The target is a bacterial 3-oxoacyl-[acyl-carrier-protein] reductase, an enzyme of fatty acid synthesis. The site is built largely from loops and neighbouring helices, where hydrophobic side chains mingle with polar groups and charges.

Target sequence: METQTERKVAIVTGAARGIGAEIARTFARKGYSLVLLDLRVTDELEAVCRECQSLNSGIQAVALGADISLEEDCKHAINVAKETFGRVDVLVNNAGRTKDGLAMRMDREQFAAVIDTNLTGAFMLASLCLPLMVKQKGGRIINMSSVSGIYGNAGQANYSASKAGLIGLTKSLAKEMGSRGITVNAIAPGFVETPMTDVLTDKVKESAIERIPLKRFGKPSDIAAAVAFLASDDASYITGQVIEVSGGLVL

Starting minibinder, 68 residues: MDDDDDEDEKAIELKEKFIKLLNSDDPNSESAKKKISEILEKLVKMKNEKLKVVFLLLYNDQNIVDDH

Co-folded model of the target and the binder:
């Protein structure tokens, strides 16, 4: 039986569905062992975990429930990665939430709740991974931002601020950790296909596509491919960057 | 109040209605999805391109995070 001691390990948050699940599958195909996080260990998260195992019998995948807005849950998640694999090569901060509202009607709690998950939680996990990555003399942190974080959107002061904050965090950590062989980058998706987009009429889809030079919605696999590239050795000179993966979306 | 002010107030009301649907207990129910689709179809027929983009981004961002 082959040892797992040299195999790279990726932590993916928000891994139960959508972009996070596709990132997990993509890393499994590339031979990464996985720690898959979502708020709870649901049947959906366990199914992604089993699917990752079936895509590559040479890797190990572990599913874990964690509320990343809670420091103790973040500590527990990283301790599980340490105990199970002894290393963390890639952290993908994909977990997030929305609680949209007009700024004039948004109270402190509604604003803070989104910041706590999307920004503070991403920072806490990154902070906890860094000592391991420094010891390893290598690592990759990829923060999932949004076109709404780059350009803003009405009704989303909290979400836009959180996703813009990830850009500042990305640049700060990249400067701090570059001498340690660690890269830190952000990906900003545009319009992405989900099961929910299947209920949109052709007219609604065509209207959105008019703003996209590549003339289609992105797929989760389009996003996951960019994440995997940024995680790879081929991206070793790319750090502190925000890469919009949007088909050229015009806002 | 002139015509531009009336359209701005109607846009605010429509935004609040749409946001309430997105924040509802079950935004993925067939009832909620139907109402969301109806609003988006109405926006496609409107000549207010900026409002349409706002609503499409609100919908897209919820679907990306999918945190129910």
């Amino acid at each position: 039986m082959e040892t797992q001691t040299e195999r790279k390990v990726a932590i993916v948050t928000g891994a139960a569905r959508g972009i996070g699940a596709e990132i997990a599958r993509t890393f499994a195909r590339k031979g990464y062992s996985l720690v898959l996080l979502d708020l709870r260990v649901t049947d959906e998260l366990e199914a992604v975990c089993r699917e990752c195992q079936s895509l590559n019998s040479g890797i190990q995948a572990v599913a874990l429930g964690a509320d990343i807005s809670l420091e103790e849950d973040c500590k527990h998640a990283i301790n599980v990665a340490k105990e199970t694999f002894g290393r963390v090569d890639v952290l993908v901060n994909n977990a997030g939430r929305t609680k949209d509202g007009l700024a004039m009607r948004m109270d402190r709690e509604q604003f803070a709740a989104v910041i706590d998950t999307n920004l503070t939680g991403a920072f806490m996990l990154a902070s906890l991974c860094l000592p391991l990555m420094v010891k390893q003399k290598g690592g990759r942190i990829i923060n999932m931002s949004s076109v709404s974080g780059i350009y803003g959107n009405a009704g989303q002061a909290n979400y836009s601020a959180s996703k813009a904050g990830l850009i500042g965090l990305t640049k700060s950590l990249a400067k701090e950790m570059g001498s340690r062989g660690i890269t830190v980058n952000a990906i900003a998706p545009g319009f992405v296909e989900t099961p929910m987009t299947d209920v949109l009429t052709d007219k609604v889809k065509e209207s959105a596509i008019e703003r996209i030079p590549l003339k289609r919605f992105g797929k989760p696999s389009d996003i996951a491919a960019a994440v995997a590239f940024l995680a790879s050795d081929d991206a070793s000179y790319i750090t502190g960057q925000v890469i919009e993966v949007s088909g050229g979306l015009v806002l | 109040m002139d015509d531009d002010d009336d359209e701005d107030e109607k846009a605010i009301e429509l935004k609040e209605k749409f946001i309430k649907l997105l924040n509802s207990d079950d935004p993925n129910s067939e009832s909620a999805k139907k109402k969301i689709s109806e609003i988006l179809e109405k926006l496609v027929k409107m000549k207010n391109e900026k409002l349409k983009v706002v609503f499409l981004l609100l919908y897209n961002d919820q679907n990306i995070v999918d945190d129910h």

Binder helix 1 lies against target residues D100 to R105, and helix 2 meets the stretch from M196 to S207. Helix 3 runs past the target's F191, N153 and Y159 before ending in a short, acidic tail. Each candidate is made from the best design so far, called the parent. All structures here are modelled, so read every effect on binding as a prediction rather than a measurement.

What does S37F/V65M do? S37, in helix 2, only grazes the target's V199 and T201, while V65, at the end of helix 3, rests against G96, R97 and Y159. The modelled interface is about as good as before, and the parent stays. F37 reaches target L200 and M65 adds T98, but binder E49 loses its salt bridge to R211, so gains and losses may cancel.

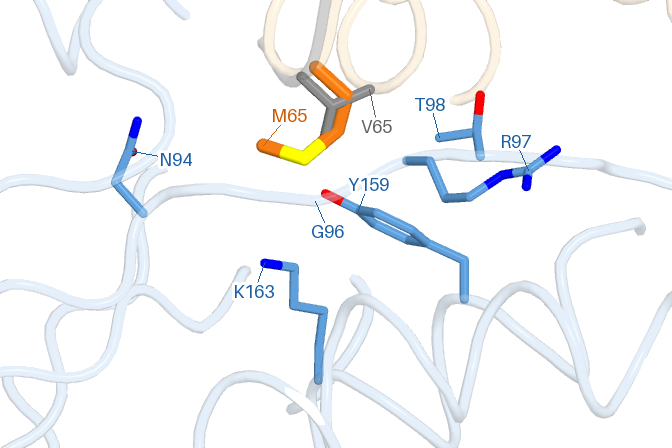
V65M beside target G96, R97, T98 and Y159, with the old side chain gray, the new one orange and target residues blue. Each close-up shows one of several predicted models, with close polar atoms joined by dashes; the discussion ignores those that don't recur across predictions.

How about L40G/L58M/N63D? L40, in helix 2, touches target V204; in helix 3, L58 meets D100 and Q156, and N63 meets T194 and M196. This candidate is predicted to destabilize the complex severely. G40 and D63 hardly reach the target, and M58 trades D100 for G155. Lost packing is a likely cause, and glycine may also loosen helix 2.

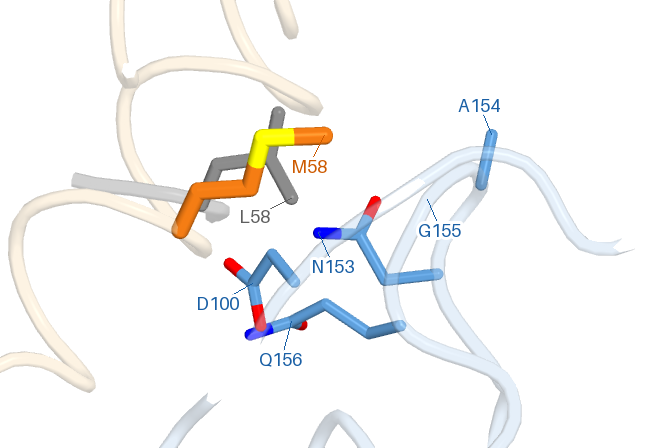
L58M among target D100, G155 and Q156.

What happens with K52R/L57E, both in helix 3? K52 hydrogen-bonds to target S207, and L57 nestles against N153, F191 and L251. The modelled interface deteriorates sharply, and the binder cannot be placed reliably. With no new contacts to inspect, a reasonable guess is that a charged glutamate sits poorly beside the hydrophobic F191 and L251.

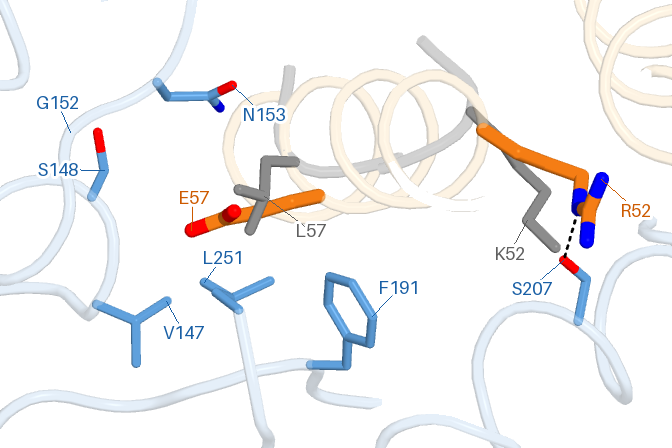
L57E and K52R with target N153, F191, S207 and L251.

Where does V44D/N63W lead? V44, in helix 2, lies against target K203, V204 and S207, and N63 against T194 and M196. The pair is predicted to destabilize the complex. D44 forms a salt bridge with K203 but lets go of V204 and S207, while W63 finds no new partners. The charge pair may not repay the packing that valine supplies.

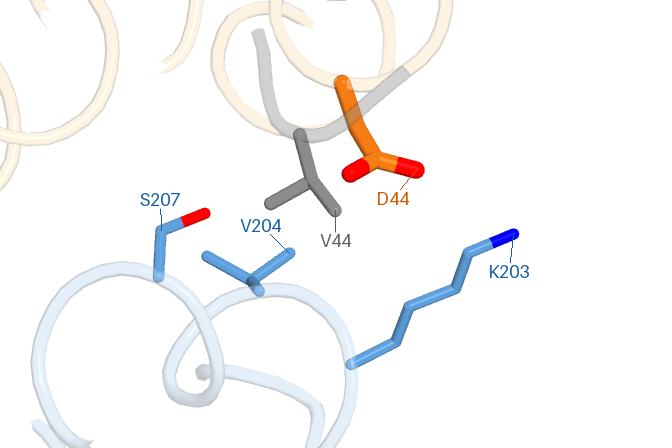
V44D next to target K203, V204 and S207.

What comes of K33Q/L56F? K33, in helix 2, contacts target M196 and V199, and L56, in helix 3, contacts F191 and A208. The modelled interface improves, making this candidate the new parent. Q33 keeps only M196, while F56 holds the leucine's partners and extends to V204 and S207. The larger ring probably fills the space between F191 and the target helix better, although neither change is tested alone.

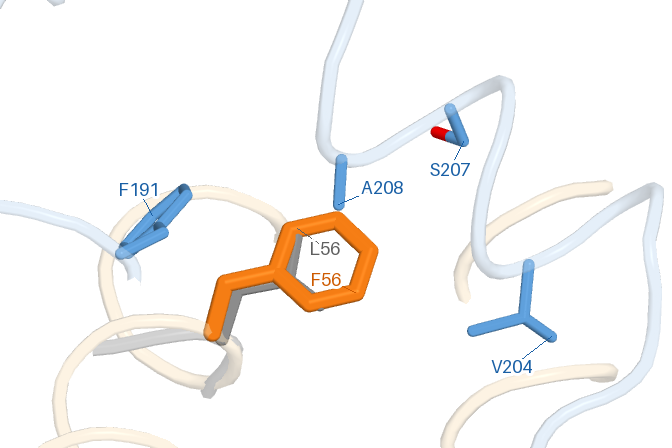
L56F amid target F191, V204, S207 and A208.

How does K52F/N63F/H68R fare? K52 has its hydrogen bond to target S207, N63 sits by T194 and M196, and the terminal H68 has no lasting partner. Predicted stability is essentially unchanged, so the parent is kept. F52 lies against V204, S207 and A208, F63 keeps the same neighbours, and R68 approaches the similarly charged R97. Extra packing may be offset by that repulsion and the lost hydrogen bond.

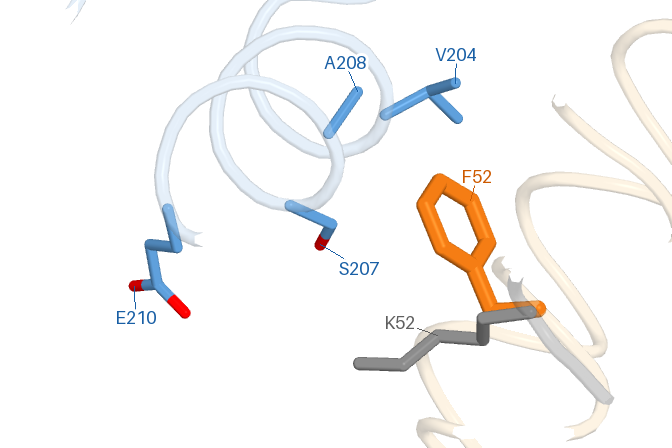
K52F alongside target V204, S207 and A208.

And E41N/V54H/L57Y? E41, in helix 2, just brushes target T201 and V204. V54, in helix 3, touches A154 and hydrogen-bonds through its backbone to N153, while L57 meets N153, F191 and L251. A large destabilization is predicted, with no dependable binding position. The bulkier side chains at 54 and 57 might crowd the loop around N153, but there are no contacts to confirm it.

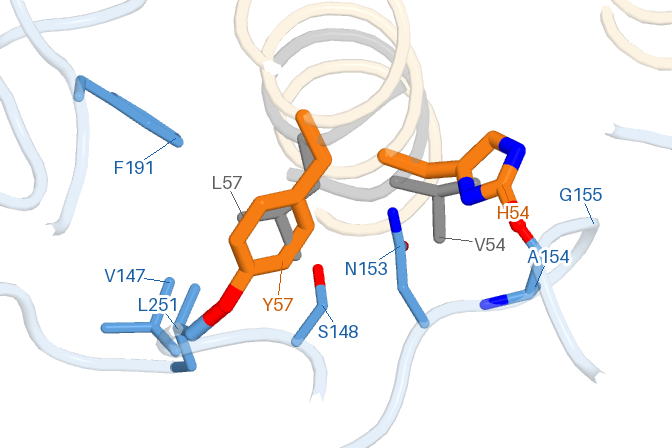
L57Y and V54H near target N153, A154, F191 and L251.

What is the effect of I19F/K45D/V65T? The binder's I19, in helix 1, rests on target D100 and G101. K45, in helix 2, has no stable contact, and V65 lies against G96, R97, T98 and Y159 in this parent. Together the changes are predicted to stabilize the complex, and all are carried forward. F19 spreads onto L102 and G155, D45 forms a salt bridge with K203, and T65 keeps valine's packing while hydrogen-bonding to Y159. Each plausibly helps, since each adds an interaction without giving up the old residue's contacts, but their shares cannot be separated.

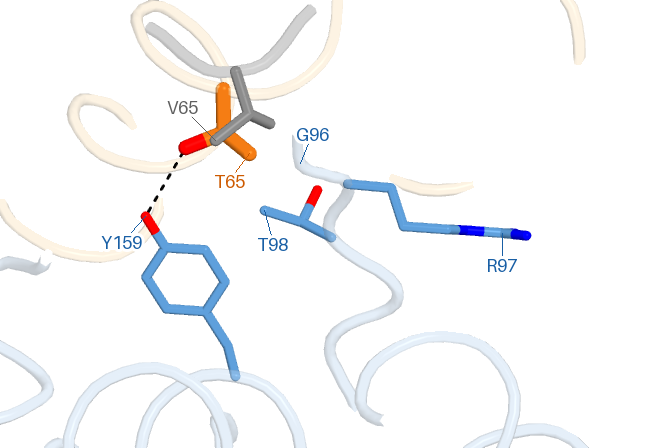
V65T with target G96, R97, T98 and Y159.

Does Q62K/D66E/H68R make a difference? Q62, in helix 3, skims target T98. In the tail, D66 touches R97 and hydrogen-bonds to T98, and H68 remains unattached. The modelled interface holds level, and the parent stands. K62 and R68 scarcely engage, while E66 exchanges T98 for a salt bridge to R17 and backbone bonds to G96 and R97, at the price of nearing the acidic D38. The tail seems to have comparable alternative arrangements.

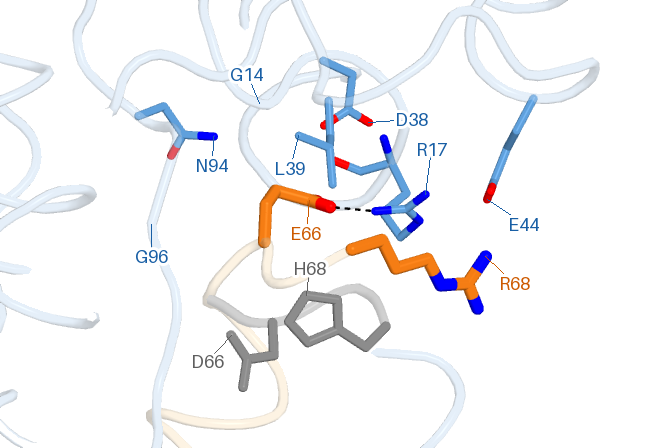
D66E and H68R around target G14, R17, D38, L39 and G96.

What follows from D45S/K52R/L58A? D45 pairs with target K203, K52 bonds to S207, and L58 leans on D100 and Q156. Here the modelled interface deteriorates. R52 preserves the hydrogen bond, but S45 gives up the salt bridge and A58 makes only glancing contact. Those two shortened side chains are the likelier causes.

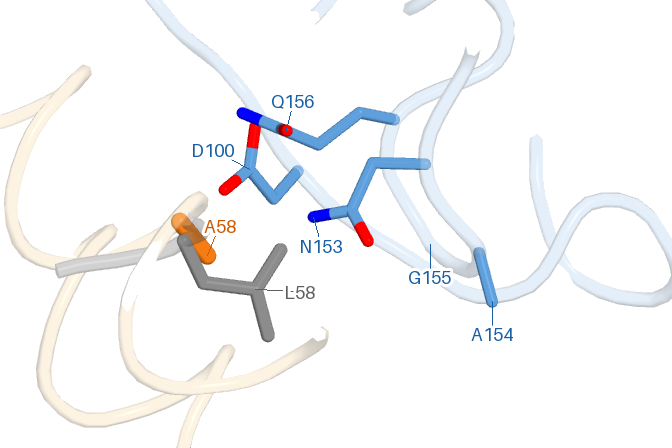
L58A facing target D100, N153 and Q156.

How does the complex respond to Y59T/N63H/T65Q, all in helix 3? Y59 hydrogen-bonds to the backbone of target M196 and touches L200. N63 meets T194 and M196, and T65 bonds to Y159 while resting on G96 to T98. The predicted destabilization is severe, and no trustworthy placement emerges. Threonine at 59 is probably too short to do tyrosine's job, though the other changes may contribute.

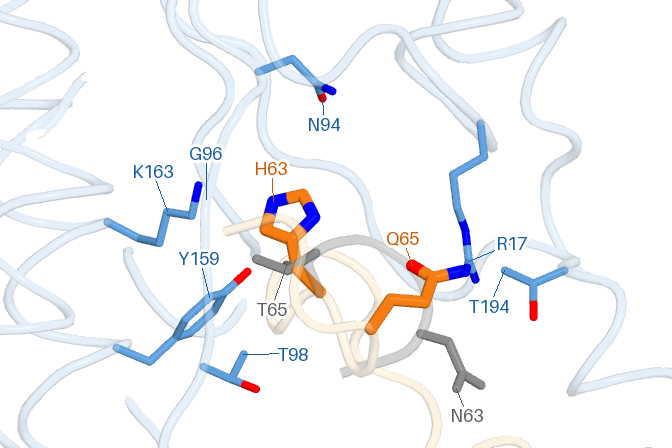
T65Q and N63H, laid onto the parent's pose, with target G96, T98, Y159 and T194.

What about F56M/L57Q? F56 spans target F191, V204, S207 and A208, and L57 adjoins N153, F191 and L251. These changes are predicted to destabilize the complex. M56 gains F217 but loses V204 and S207. Q57 retains its neighbours and adds hydrogen bonds to S148 and the G152 backbone. Those bonds may not cover the cost of burying a polar group and removing the adjacent ring.

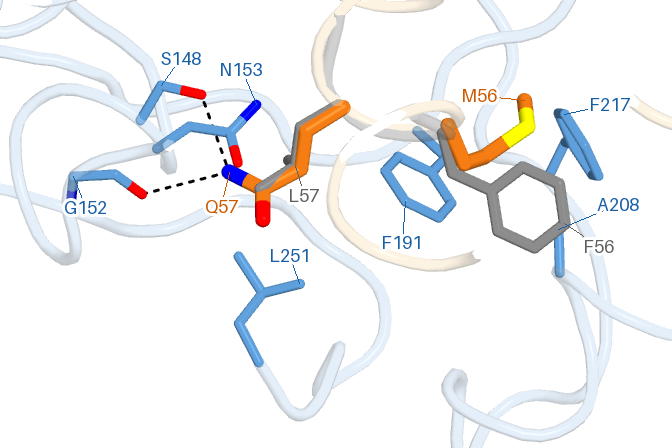
L57Q and F56M among target S148, G152, F191, A208 and F217.

What does N28L/E41K/I64P bring? N28, in the loop after helix 1, touches target M196, E41 now rests on V204, and I64, in helix 3, contacts the target's I19. The modelled interface deteriorates greatly, and the binder shifts. L28 adds P195, K41 almost leaves V204, and P64 moves to G14 and R17. Binder N60 also loses its bond to the G190 backbone. Proline may distort helix 3, although its effect is not isolated.

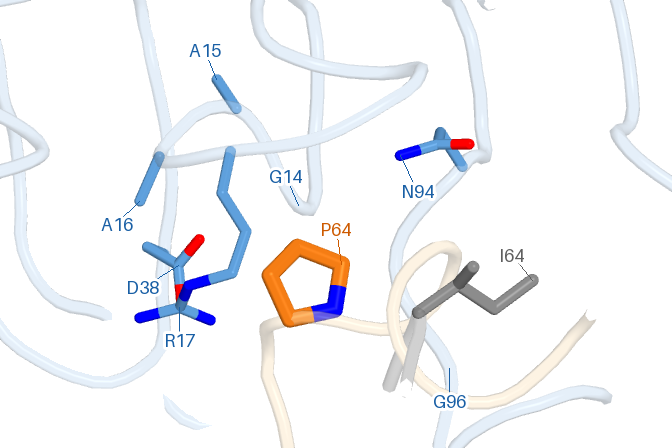
I64P, with the parent laid onto the new pose, near target G14 and R17.

How does S37Q/L40Y/E41K play out in helix 2? S37 lightly brushes target V199 to T201, while L40 and E41 both sit against V204. The set is predicted to destabilize the complex strongly. Q37 stays marginal, Y40 adds L200, and K41 disengages. The binder moves, and its D45 loses the salt bridge to K203. Tyrosine may be too bulky here, or the charge reversal at 41 may be unfavorable.

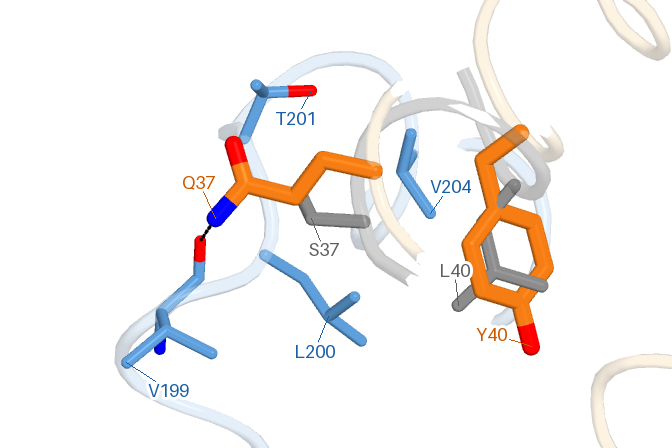
L40Y and S37Q beside target V199, L200, T201 and V204.

What results from E41D/L57A/Y59F? E41 contacts target V204, L57 contacts N153, F191 and L251, and Y59 touches L200 while bonding to the M196 backbone. The modelled interface deteriorates drastically, leaving the binder's position uncertain. No new contacts can be read, but alanine removes most of leucine's hydrophobic surface and phenylalanine lacks tyrosine's hydroxyl, and either loss could matter.

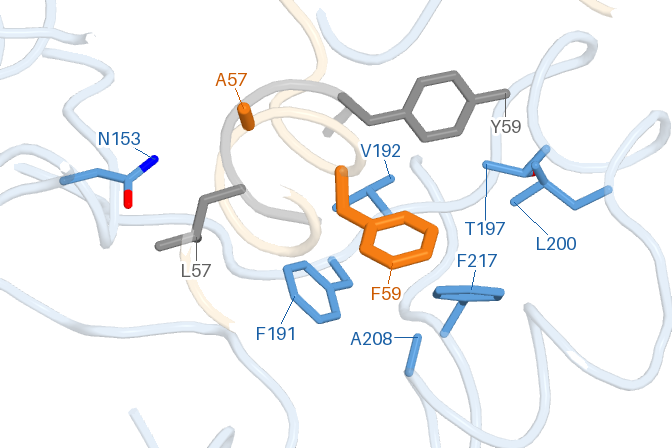
Y59F and L57A, laid onto the parent's pose, with target N153, F191 and L200.

The best design overall carries I19F/K33Q/K45D/L56F/V65T. Its interface is confidently modelled and is predicted to be far better than the starting one.

Final sequence: MDDDDDEDEKAIELKEKFFKLLNSDDPNSESAQKKISEILEKLVDMKNEKLKVVFFLLYNDQNITDDH

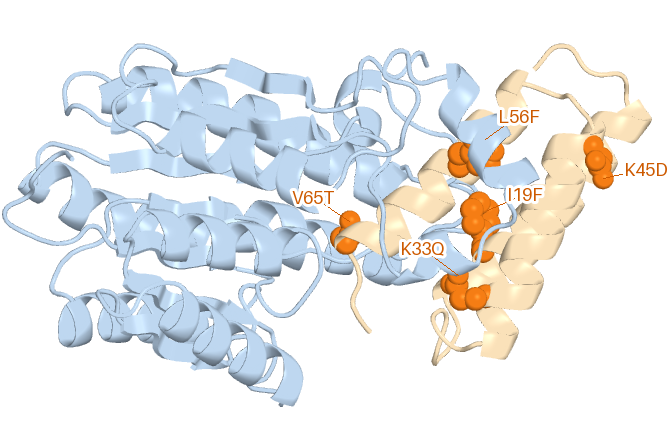
The whole final complex, with the target pale blue, the binder pale orange and side chains that differ from the start as orange spheres.

For this target, the predictions favor a binder anchored by helix 3, with an aromatic ring at 56 and leucine at 57 against target F191, and leucine at 58 against D100 and Q156. Around that core they favor hydrogen-bonding side chains: tyrosine at 59 for the M196 backbone and a compact threonine at 65 for Y159. Binder N60 and D61 also make hydrogen bonds, though neither is ever varied. On the flanks, the preferred combination has phenylalanine at 19 over the target's D100 loop, medium-sized aliphatic residues at 40 and 44 against V204, and an acid at 45 facing K203. Binder positions 52, 62, 66 and 68 look more tolerant.

Because the changes come in groups, the cautions are inferences. Every candidate that replaces binder L40, L57, L58 or Y59 is predicted to bind less well, as is every one that alters E41, although that residue makes little contact. The predictions also argue against glycine or proline in the contacting helices, and against giving up snug hydrophobic packing for a new salt bridge or hydrogen bond.